# Mutating a minibinder against a RidA family protein

Target, a RidA family protein from Nocardia: MQSSIEVDGVGRLSHLGRSKHWTGRLQLAGVDEPVELSVAGTPDGPTAAQVEAIVALVAHSSTLRRDAEAGLADLLVEAEMPPSSVWKVFDFAEIEVPHETYDPSAIHVLVGLEHVDYPDEFRPAIDVVNGVVVQVLSGT

Starting binder: MEIARRINKIVARFKRPGEPELYVMKNDEGEFVVLIVDEEGNRFHFFMNKEDAEKMLKMSEEEIKEFAAEKADEVVEKYGI

Computed backbone of the complex, before any changes:
Amino acid sequence: MQSSIEVDGVGRLSHLGRSKHWTGRLQLAGVDEPVELSVAGTPDGPTAAQVEAIVALVAHSSTLRRDAEAGLADLLVEAEMPPSSVWKVFDFAEIEVPHETYDPSAIHVLVGLEHVDYPDEFRPAIDVVNGVVVQVLSGT
Amino acid sequence: MEIARRINKIVARFKRPGEPELYVMKNDEGEFVVLIVDEEGNRFHFFMNKEDAEKMLKMSEEEIKEFAAEKADEVVEKYGI
């Protein structure tokens, strides 16, 4: 059975069957197309804390690229790739609000990327808490 | 304006027969994140809570793999992945 809800500040979210992943699309500042969103919520939808975290990401999304650039550039160096403009080689792939948190008061939103030349092999993520980039994750 | 550069680095990567592939990542602050990759290529992250992360800092690589696998099994069942 498919369920659908409207969440203020986030938009329409849906899930299939007994899955606890709510999916939708999220518009980020400076990104042409909405990005797929997946939220590991409850049967009734995302928690209030998860919604607040998503809203904070959107509200601060105009500086997302600038704040993540140095960390992503470091990942390219560690992969022994030539230095380049980060935003020429990484595209936005999906946004994930994960299942568990290190600190229940600090909900992470992971902005997933894919490398244009290695989309299945090189998929880092920008880790955002309360609208602030706190780290990048290597994913290989 | 502060730019964050902390990077989670892979400290264990493994696949049990018939199970998803797991990547265990750690940052310099001692936080651990596990990435689950299923056979269809779907990717799911979860963070170790503070108490579990503190235990993992004292574990060998083999102990980290076993602990992360147990936690991943719980996450998969709990959320229907």
């Amino acid at each position: 059975m498919q369920s659908s809800i409207e969440v203020d500040g986030v938009g329409r979210l849906s899930h299939l069957g007994r899955s606890k992943h709510w999916t939708g699309r999220l518009q980020l500042a400076g990104v042409d197309e909405p990005v797929e969103l997946s939220v590991a919520g409850t049967p009734d939808g995302p928690t209030a804390a998860q919604v607040e975290a998503i809203v904070a990401l959107v509200a601060h999304s105009s500086t997302l690229r600038r704040d993540a650039e140095a960390g992503l550039a470091d990942l390219l160096v560690e992969a022994e790739m030539p230095p380049s403009s980060v935003w020429k080689v990484f595209d936005f792939a999906e946004i994930e609000v994960p299942h568990e948190t290190y600190d229940p008061s600090a909900i992470h939103v992971l902005v997933g990327l894919e490398h244009v030349d290695y989309p299945d092999e090189f998929r880092p993520a920008i880790d955002v808490v309360n609208g602030v980039v706190v780290q990048v994750l290597s994913g290989t | 304006m502060e730019i964050a550069r902390r990077i989670n680095k892979i400290v264990a990567r493994f696949k049990r027969p018939g199970e998803p592939e797991l990547y265990v990542m750690k940052n310099d602050e001692g936080e651990f994140v596990v990435l689950i990759v299923d056979e269809e290529g779907n990717r799911f992250h979860f963070f170790m809570n503070k108490e579990d992360a503190e235990k993992m800092l004292k574990m060998s690589e083999e102990e980290i793999k076993e602990f992360a696998a147990e936690k991943a099994d719980e996450v998969v069942e709990k959320y229907g992945i």

All structures and binding outcomes here are computed predictions, not measurements.

## Mutant 1

Do the binder mutations Ala4→Asp, Arg5→Glu, Arg6→Lys and Asn8→His improve predicted affinity?

Result: No, predicted affinity drops sharply, and no reliable complex emerges. In the starting design, which remains the baseline, Arg5 in the binder's opening loop forms a salt bridge with target Asp74, while binder Arg6 and Asn8 pair backbones with target Val136. Acidic residues at 4 and 5 plausibly repel target Asp67 and Asp74, though no mutation is tested alone.

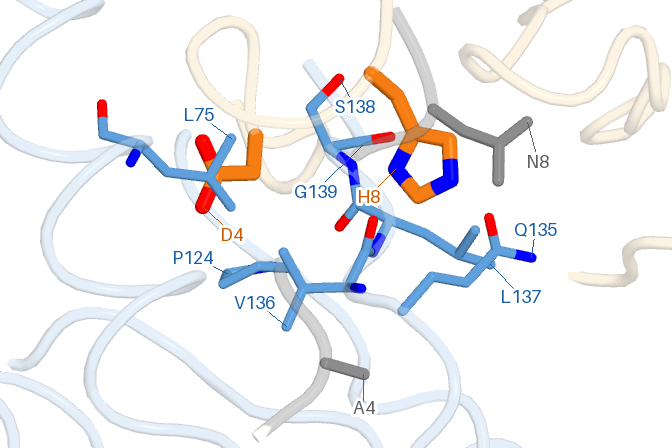
Asn8→His and Ala4→Asp overlaid on the baseline pose near target Gln135 to Ser138, with old side chains gray, new ones orange and target residues blue. Each close-up shows one of several predicted models, with close polar atoms joined by dashes; some don't hold up in repeat predictions, and the text doesn't count them.

## Mutant 2

Is the mutant with Phe44→Tyr, His45→Met, Lys50→Trp and Tyr79→His predicted to be the better binder?

Result: No, it is predicted far worse, with no dependable placement. In the baseline's fourth strand, Phe44 meets target His21 and His45 hydrogen-bonds to target Glu96, a side-chain bond methionine is poorly suited to replace. The binder's helical Lys50 and Tyr79 also rest against the target, so the blame may be shared.

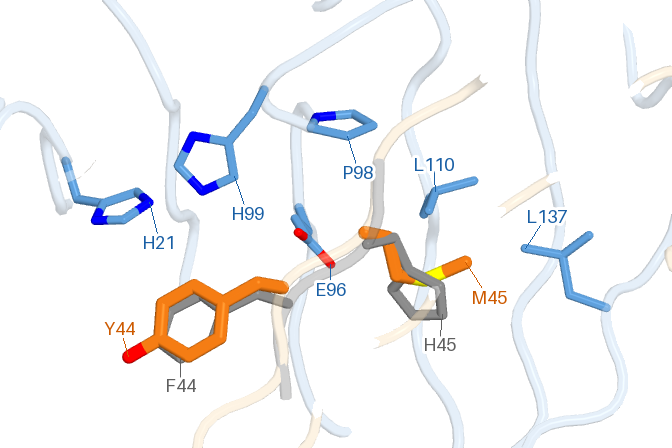
His45→Met and Phe44→Tyr overlaid on the baseline pose near target His21, Glu96 and Leu110.

## Mutant 3

How do Asn27→His, Glu31→Met and Arg43→His affect predicted recognition of the target?

Result: Modelled recognition suffers badly, leaving the binding mode uncertain. All three are strand positions: binder Asn27 hydrogen-bonds to target Gln135, Glu31 lies against target Tyr102, and Arg43 against target Arg123. Separating two positive charges might seem helpful, but any benefit is hidden in this combination.

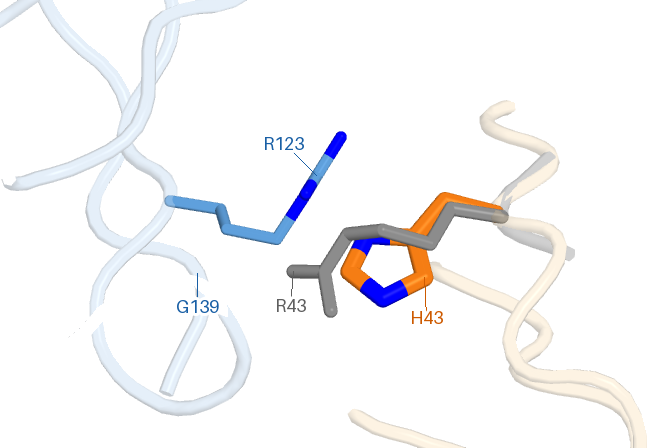
Arg43→His overlaid on the baseline pose near target Arg123 and Gly139.

## Mutant 4

Relative to the baseline, would Asn8→Ala, Val33→Ile and Val75→Tyr be expected to raise or lower binding?

Result: Raise it, most likely, and this mutant becomes the baseline. In the binder's first strand, Ala8 gives up a hydrogen bond to target Gln135 but keeps the backbone pairing with target Val136 and Ser138. Ile33 offers more hydrocarbon to target Leu137. On the binder's second helix, Tyr75 reaches target His99, where valine only grazed target Glu100. Better packing may explain the gain, though the credit cannot be divided.

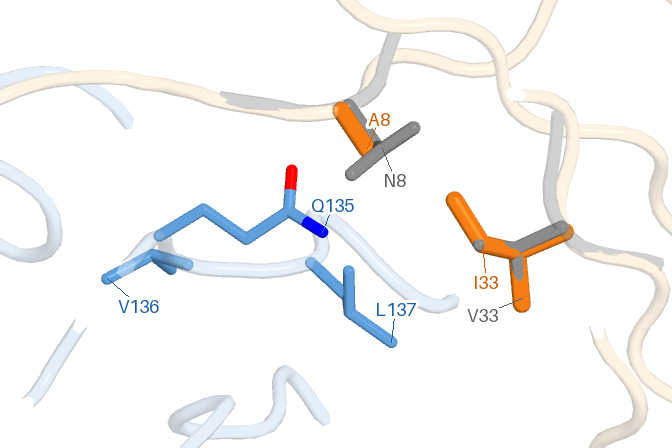
Asn8→Ala and Val33→Ile beside target Gln135, Val136 and Leu137.

## Mutant 5

Do Ala8→Asn, Glu31→Lys, Asn49→Ser and Tyr75→Val improve predicted affinity?

Result: No, predicted affinity falls steeply. Binder Asn8 recovers its bond to target Gln135, and loop residue Ser49 still touches target Tyr102, but Val75 loses target His99 and Lys31 finds no lasting partner. Undoing two of the previous mutations fits the idea that at least one helps, although the other changes cloud the comparison.

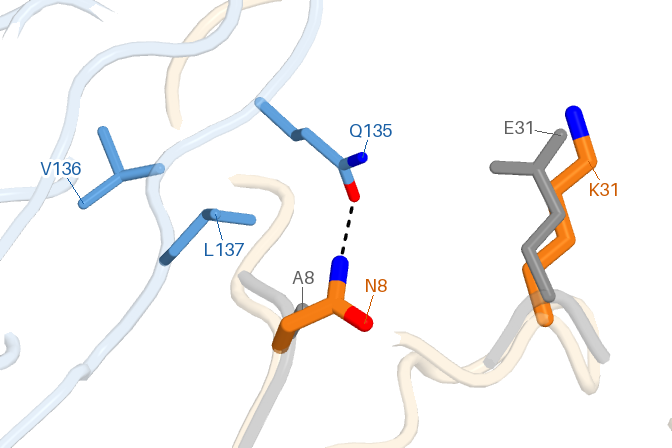
Ala8→Asn and Glu31→Lys beside target Gln135, Val136 and Leu137.

## Mutant 6

Is the mutant with Ile3→Val, Ile7→Phe and Arg43→Leu predicted to be the better binder?

Result: No, it is predicted much worse and cannot be docked reliably. Binder Ile3 has no lasting contact, but Ile7, in the same loop, fits against target Gly71, Asp74 and Leu75, where a rigid ring may be too bulky. Leucine also cannot reproduce the hydrogen bond from binder Arg43 to the backbone of target Arg123.

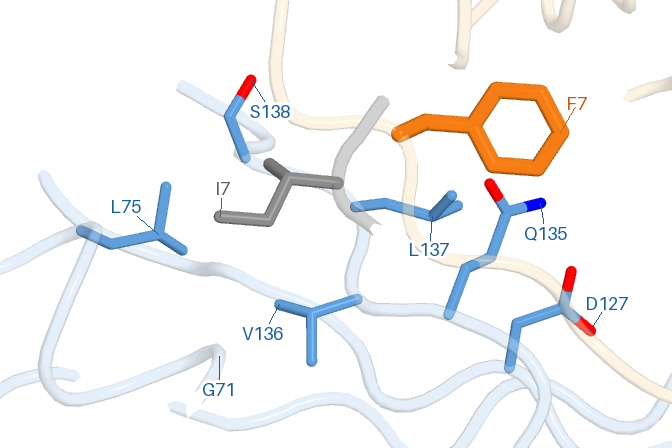
Ile7→Phe overlaid on the baseline pose near target Gly71, Leu75 and Val136.

## Mutant 7

What do Lys9→Arg, Met25→Tyr, Phe44→Tyr and Lys78→Glu do to predicted recognition?

Result: Modelled recognition improves, and all four mutations enter the baseline. The three strand positions keep their partners: binder Arg9 pairs with target Glu78, Tyr25 covers target Leu137, and Tyr44 meets target His21. On the binder's second helix, a lysine that skimmed target Lys20 becomes a glutamate that forms a salt bridge and a backbone hydrogen bond with it. Matching charges is a plausible contributor, but is not isolated.

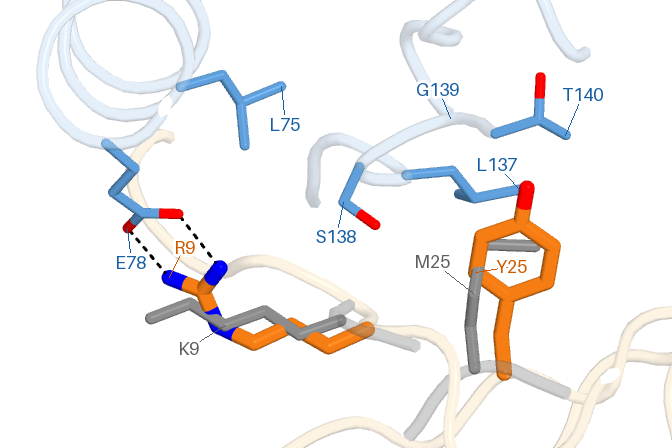
Met25→Tyr and Lys9→Arg near target Glu78, Leu137 and Thr140.

## Mutant 8

Would Arg43→His, Phe47→Leu and Asn49→Tyr be expected to raise or lower binding?

Result: Lower it substantially, most likely, and the binder shifts. Baseline Arg43 now has a salt bridge with target Glu94, which histidine loses. Further along the fourth strand, Phe47 nestles among target Pro98, His108 and Leu110, whereas leucine holds none of them. Binder Tyr49 also leaves target Tyr102. These losses suggest that this side of the interface comes loose.

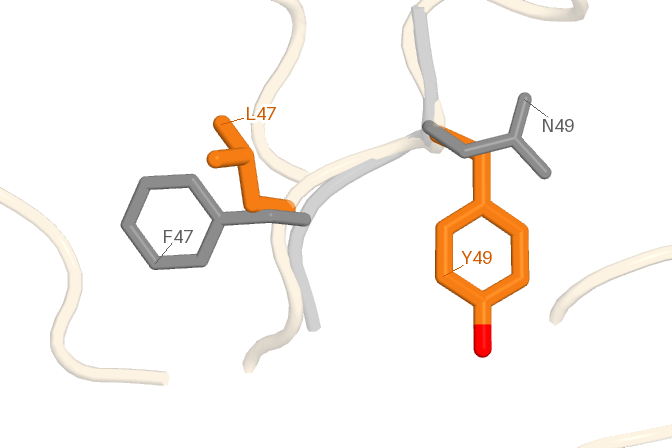
Phe47→Leu and Asn49→Tyr with the old binder overlaid on the new pose, and no target residue near enough to draw.

## Mutant 9

Is predicted affinity improved by Tyr23→His, Tyr25→Leu, Glu31→Asp and Glu78→Tyr?

Result: No, predicted affinity drops heavily, and the model settles on no clear complex. The binder's second-strand Tyr23 and Tyr25 cover target Thr140 and Leu137, and smaller residues may leave gaps. Neutral tyrosine at binder position 78 also forfeits the salt bridge to target Lys20. Binder Glu31 has no stable contact to lose.

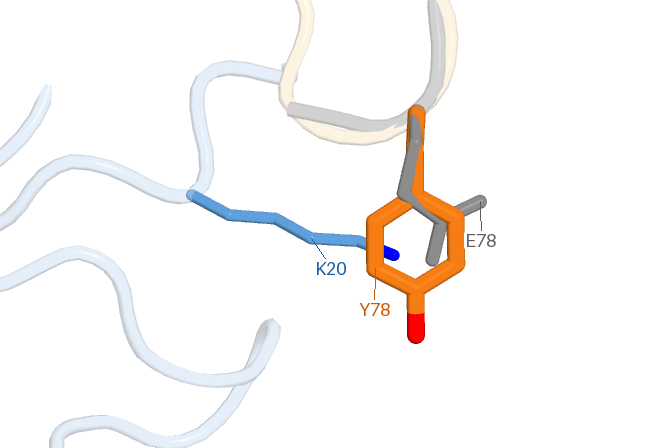
Glu78→Tyr overlaid on the baseline pose beside target Lys20.

## Mutant 10

Is the mutant with Arg6→Lys, Glu19→Lys and Asn42→Arg predicted to be the better binder?

Result: No, it is predicted comparable, and the baseline stays. Binder Lys6 lies against target Gln135 and pairs backbones with target Val136, just as arginine does. Binder positions 19, in a loop, and 42, in the fourth strand, make no lasting contact before or after. This tolerance suggests that Arg6→Lys is not the main problem in mutant 1.

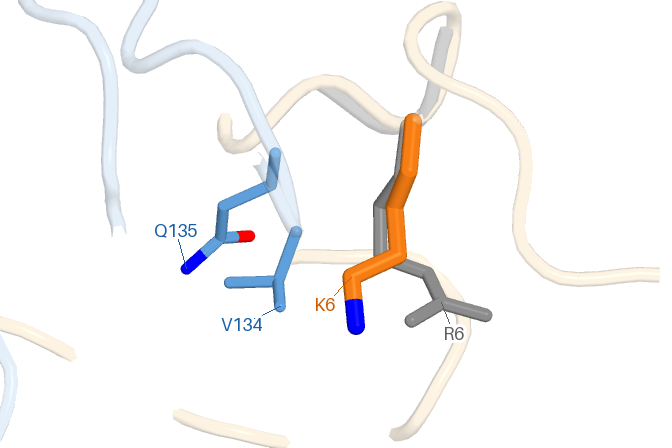
Arg6→Lys beside target Val134 and Gln135.

## Mutant 11

How does predicted recognition respond to Tyr23→Thr, Tyr25→Gln, Phe47→His and Asn49→Tyr?

Result: Modelled recognition suffers greatly, with no trustworthy binding mode. Three aromatic residues on the binder's strands become smaller, polar ones. That probably weakens packing both at target Leu137 and Thr140 and around target Pro98 and Leu110. The change at binder position 49, beside target Tyr102, may add to the damage.

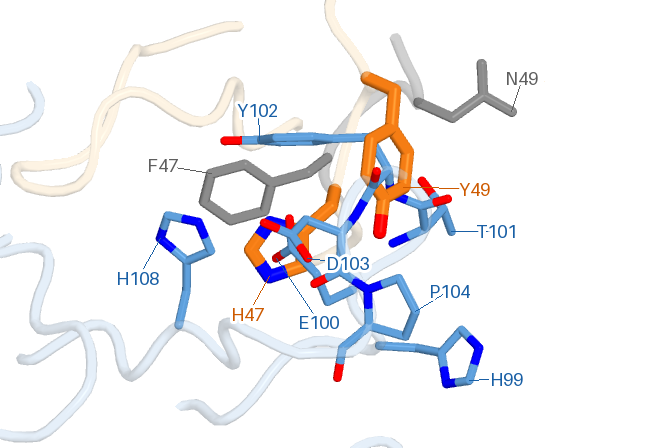
Phe47→His and Asn49→Tyr overlaid on the baseline pose near target Tyr102 and His108.

## Mutant 12

Would Ile7→Phe, Arg43→Gln, Tyr44→Lys and Met48→Tyr be expected to raise or lower binding?

Result: Lower it greatly, most likely, with the binder in a different orientation. Binder residue 7 moves from target Leu75 to target Pro104, and residue 43 from target Glu94 and Arg123 to target His99. Binder Lys44 loses target His21, and loop residue Tyr48 has no stable partner. The new contacts probably reflect displacement more than a useful fit.

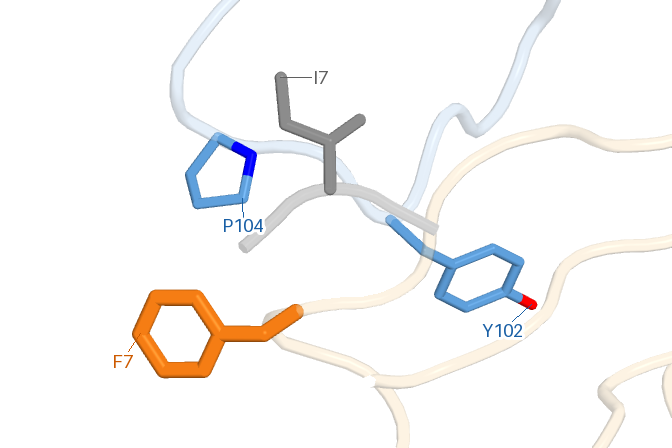
Ile7→Phe with the old binder overlaid on the new pose, near target Tyr102 and Pro104.

## Mutant 13

Do Arg5→His, Arg13→Ser, Phe47→Leu and Asn49→Leu improve predicted affinity?

Result: No, predicted affinity is far lower, and the placement is unresolved. Mostly neutral histidine is a poor substitute in binder Arg5's salt bridge with target Asp74, and Leu47 again removes the ring beside target Pro98. Binder Asn49 touches target Tyr102 and may matter too, while first-strand Arg13 only brushes target Thr140.

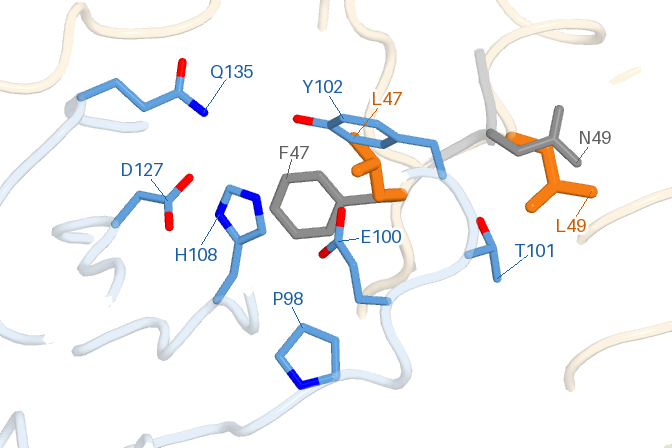
Phe47→Leu and Asn49→Leu overlaid on the baseline pose near target Pro98, Tyr102 and His108.

## Mutant 14

Is the mutant with Ile10→Phe, Glu31→Asp and Phe47→Asn predicted to be the better binder?

Result: No, it is predicted far worse. The binder's first-strand Phe10 keeps target Thr140, and position 31 stays unengaged. Binder Asn47 hydrogen-bonds to the backbone of target Tyr102 but abandons target Pro98, His108 and Leu110, and binder Tyr25 loses target Leu137. A new polar bond apparently cannot repay the lost hydrophobic contact.

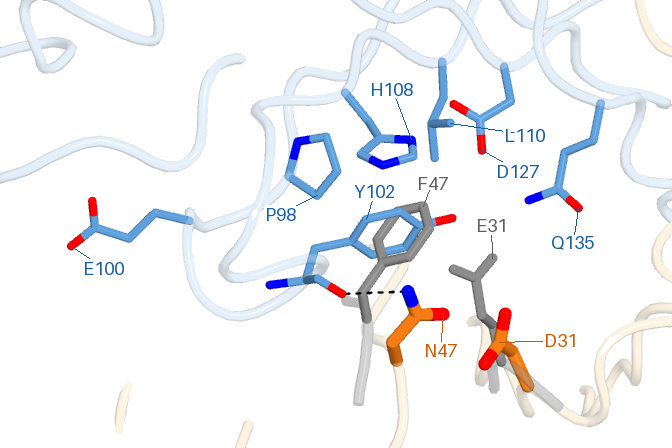
Phe47→Asn and Glu31→Asp near target Pro98, Tyr102, His108 and Leu110.

## Mutant 15

What is the predicted effect of Ile3→Phe, Arg13→Lys, Phe46→His and Gly80→Met on recognition?

Result: Modelled recognition looks essentially the same, so the baseline is kept. Binder Phe3 reaches target Val134, and fourth-strand His46 hydrogen-bonds to target His99, while Lys13 and Met80 make no lasting contact. Meanwhile, binder Glu78 loses its salt bridge to target Lys20, and Ile81 leaves target His21. Gains and losses may cancel.

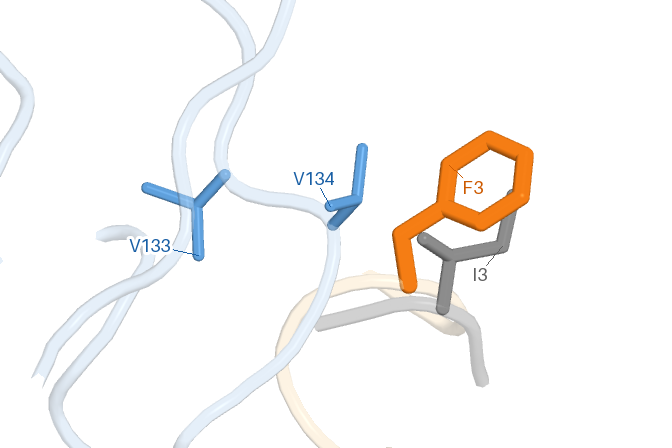
Ile3→Phe beside target Val133 and Val134.

## Mutant 16

Would Ala4→Ser, Tyr23→Gln, Leu35→His and Arg43→Glu be expected to raise or lower binding?

Result: Lower it markedly, most likely, with no convincing complex. Glutamate at binder position 43 could attract target Arg123, but it would also face acidic target Glu94. Binder Gln23 removes the ring over target Thr140. Binder Ala4 and third-strand Leu35 only skim the target, so contacts say little about their part.

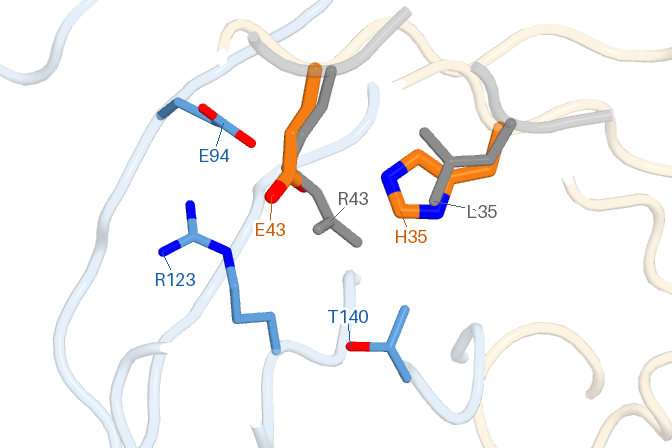
Arg43→Glu and Leu35→His overlaid on the baseline pose near target Glu94, Arg123 and Thr140.

## Mutant 17

Do Tyr23→Gln, Tyr25→Thr and Arg43→Leu improve predicted affinity?

Result: No, predicted affinity plunges, and the binder has no reliable position. It gives up its rings over target Thr140 and Leu137, along with the charge that pairs with target Glu94. Neutral and acidic replacements for binder Arg43 have all accompanied large losses, suggesting that arginine suits this site, though other mutations are always present.

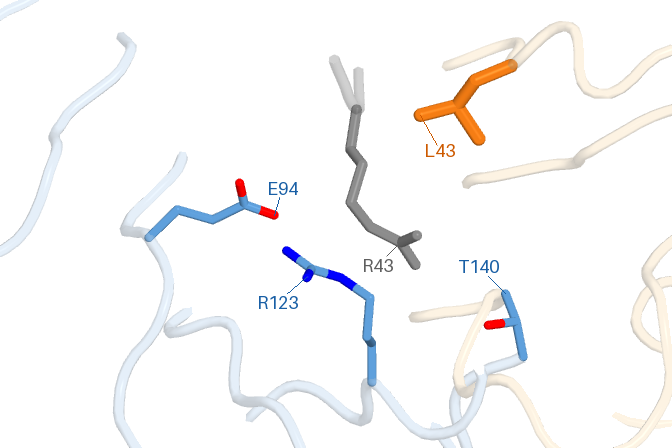
Arg43→Leu overlaid on the baseline pose near target Glu94, Arg123 and Thr140.

## Mutant 18

Is the mutant with Ile7→Met, Ala8→Thr, Ile10→Leu and Phe47→Ile predicted to be the better binder?

Result: No, it is predicted much worse, without a credible docking arrangement. The first three mutations reshape the binder segment running past target Leu75, Leu137 and Thr140. Ile47 keeps hydrophobic character but lacks a flat ring to set against target Pro98, His108 and Leu110. Shape may therefore matter as much as hydrophobicity.

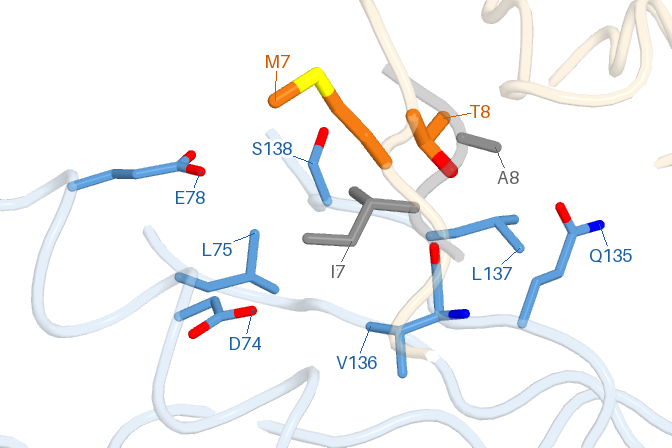
Ala8→Thr and Ile7→Met overlaid on the baseline pose near target Leu75, Val136 and Leu137.

## What the predictions favor

The best design is mutant 7, predicted to bind far better than the start, with a confidently modelled interface. It carries Asn8→Ala, Lys9→Arg, Met25→Tyr, Val33→Ile, Phe44→Tyr, Val75→Tyr and Lys78→Glu.

Final binder: MEIARRIARIVARFKRPGEPELYVYKNDEGEFIVLIVDEEGNRYHFFMNKEDAEKMLKMSEEEIKEFAAEKADEYVEEYGI

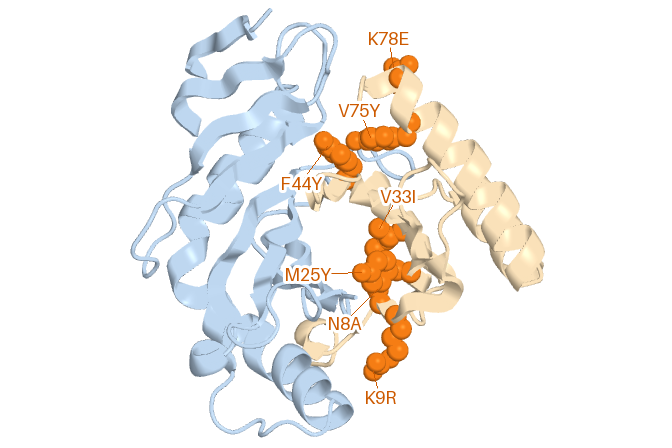
The final complex, with the target pale blue, the binder pale orange and side chains that differ from the start as orange spheres.

Because mutations come in groups, individual preferences are inferences. The predictions favor backbone pairing from binder positions 6 and 8 to target Val136 and Ser138, with arginine or lysine at 6, isoleucine at 7 and a small alanine at 8. Binder Ile10, Tyr23, Tyr25 and Ile33 supply the bulk that covers target Leu137 and Thr140.

On the binder's fourth strand, they favor Phe47 against target Pro98, His108 and Leu110, hydrogen-bonding His45 at target Glu96, and an aromatic residue at 44. Binder Tyr44 and Tyr75 both engage target His21 in the final model.

Favored charges complement the target: binder Arg5, Arg9 and Arg43 meet target Asp74, Glu78 and Glu94, while binder Glu78 meets target Lys20. Avoid acidic residues at binder positions 4 and 5, smaller residues at 23 and 25, and replacements for Ile7, Arg43 or Phe47, all of which accompany large predicted losses.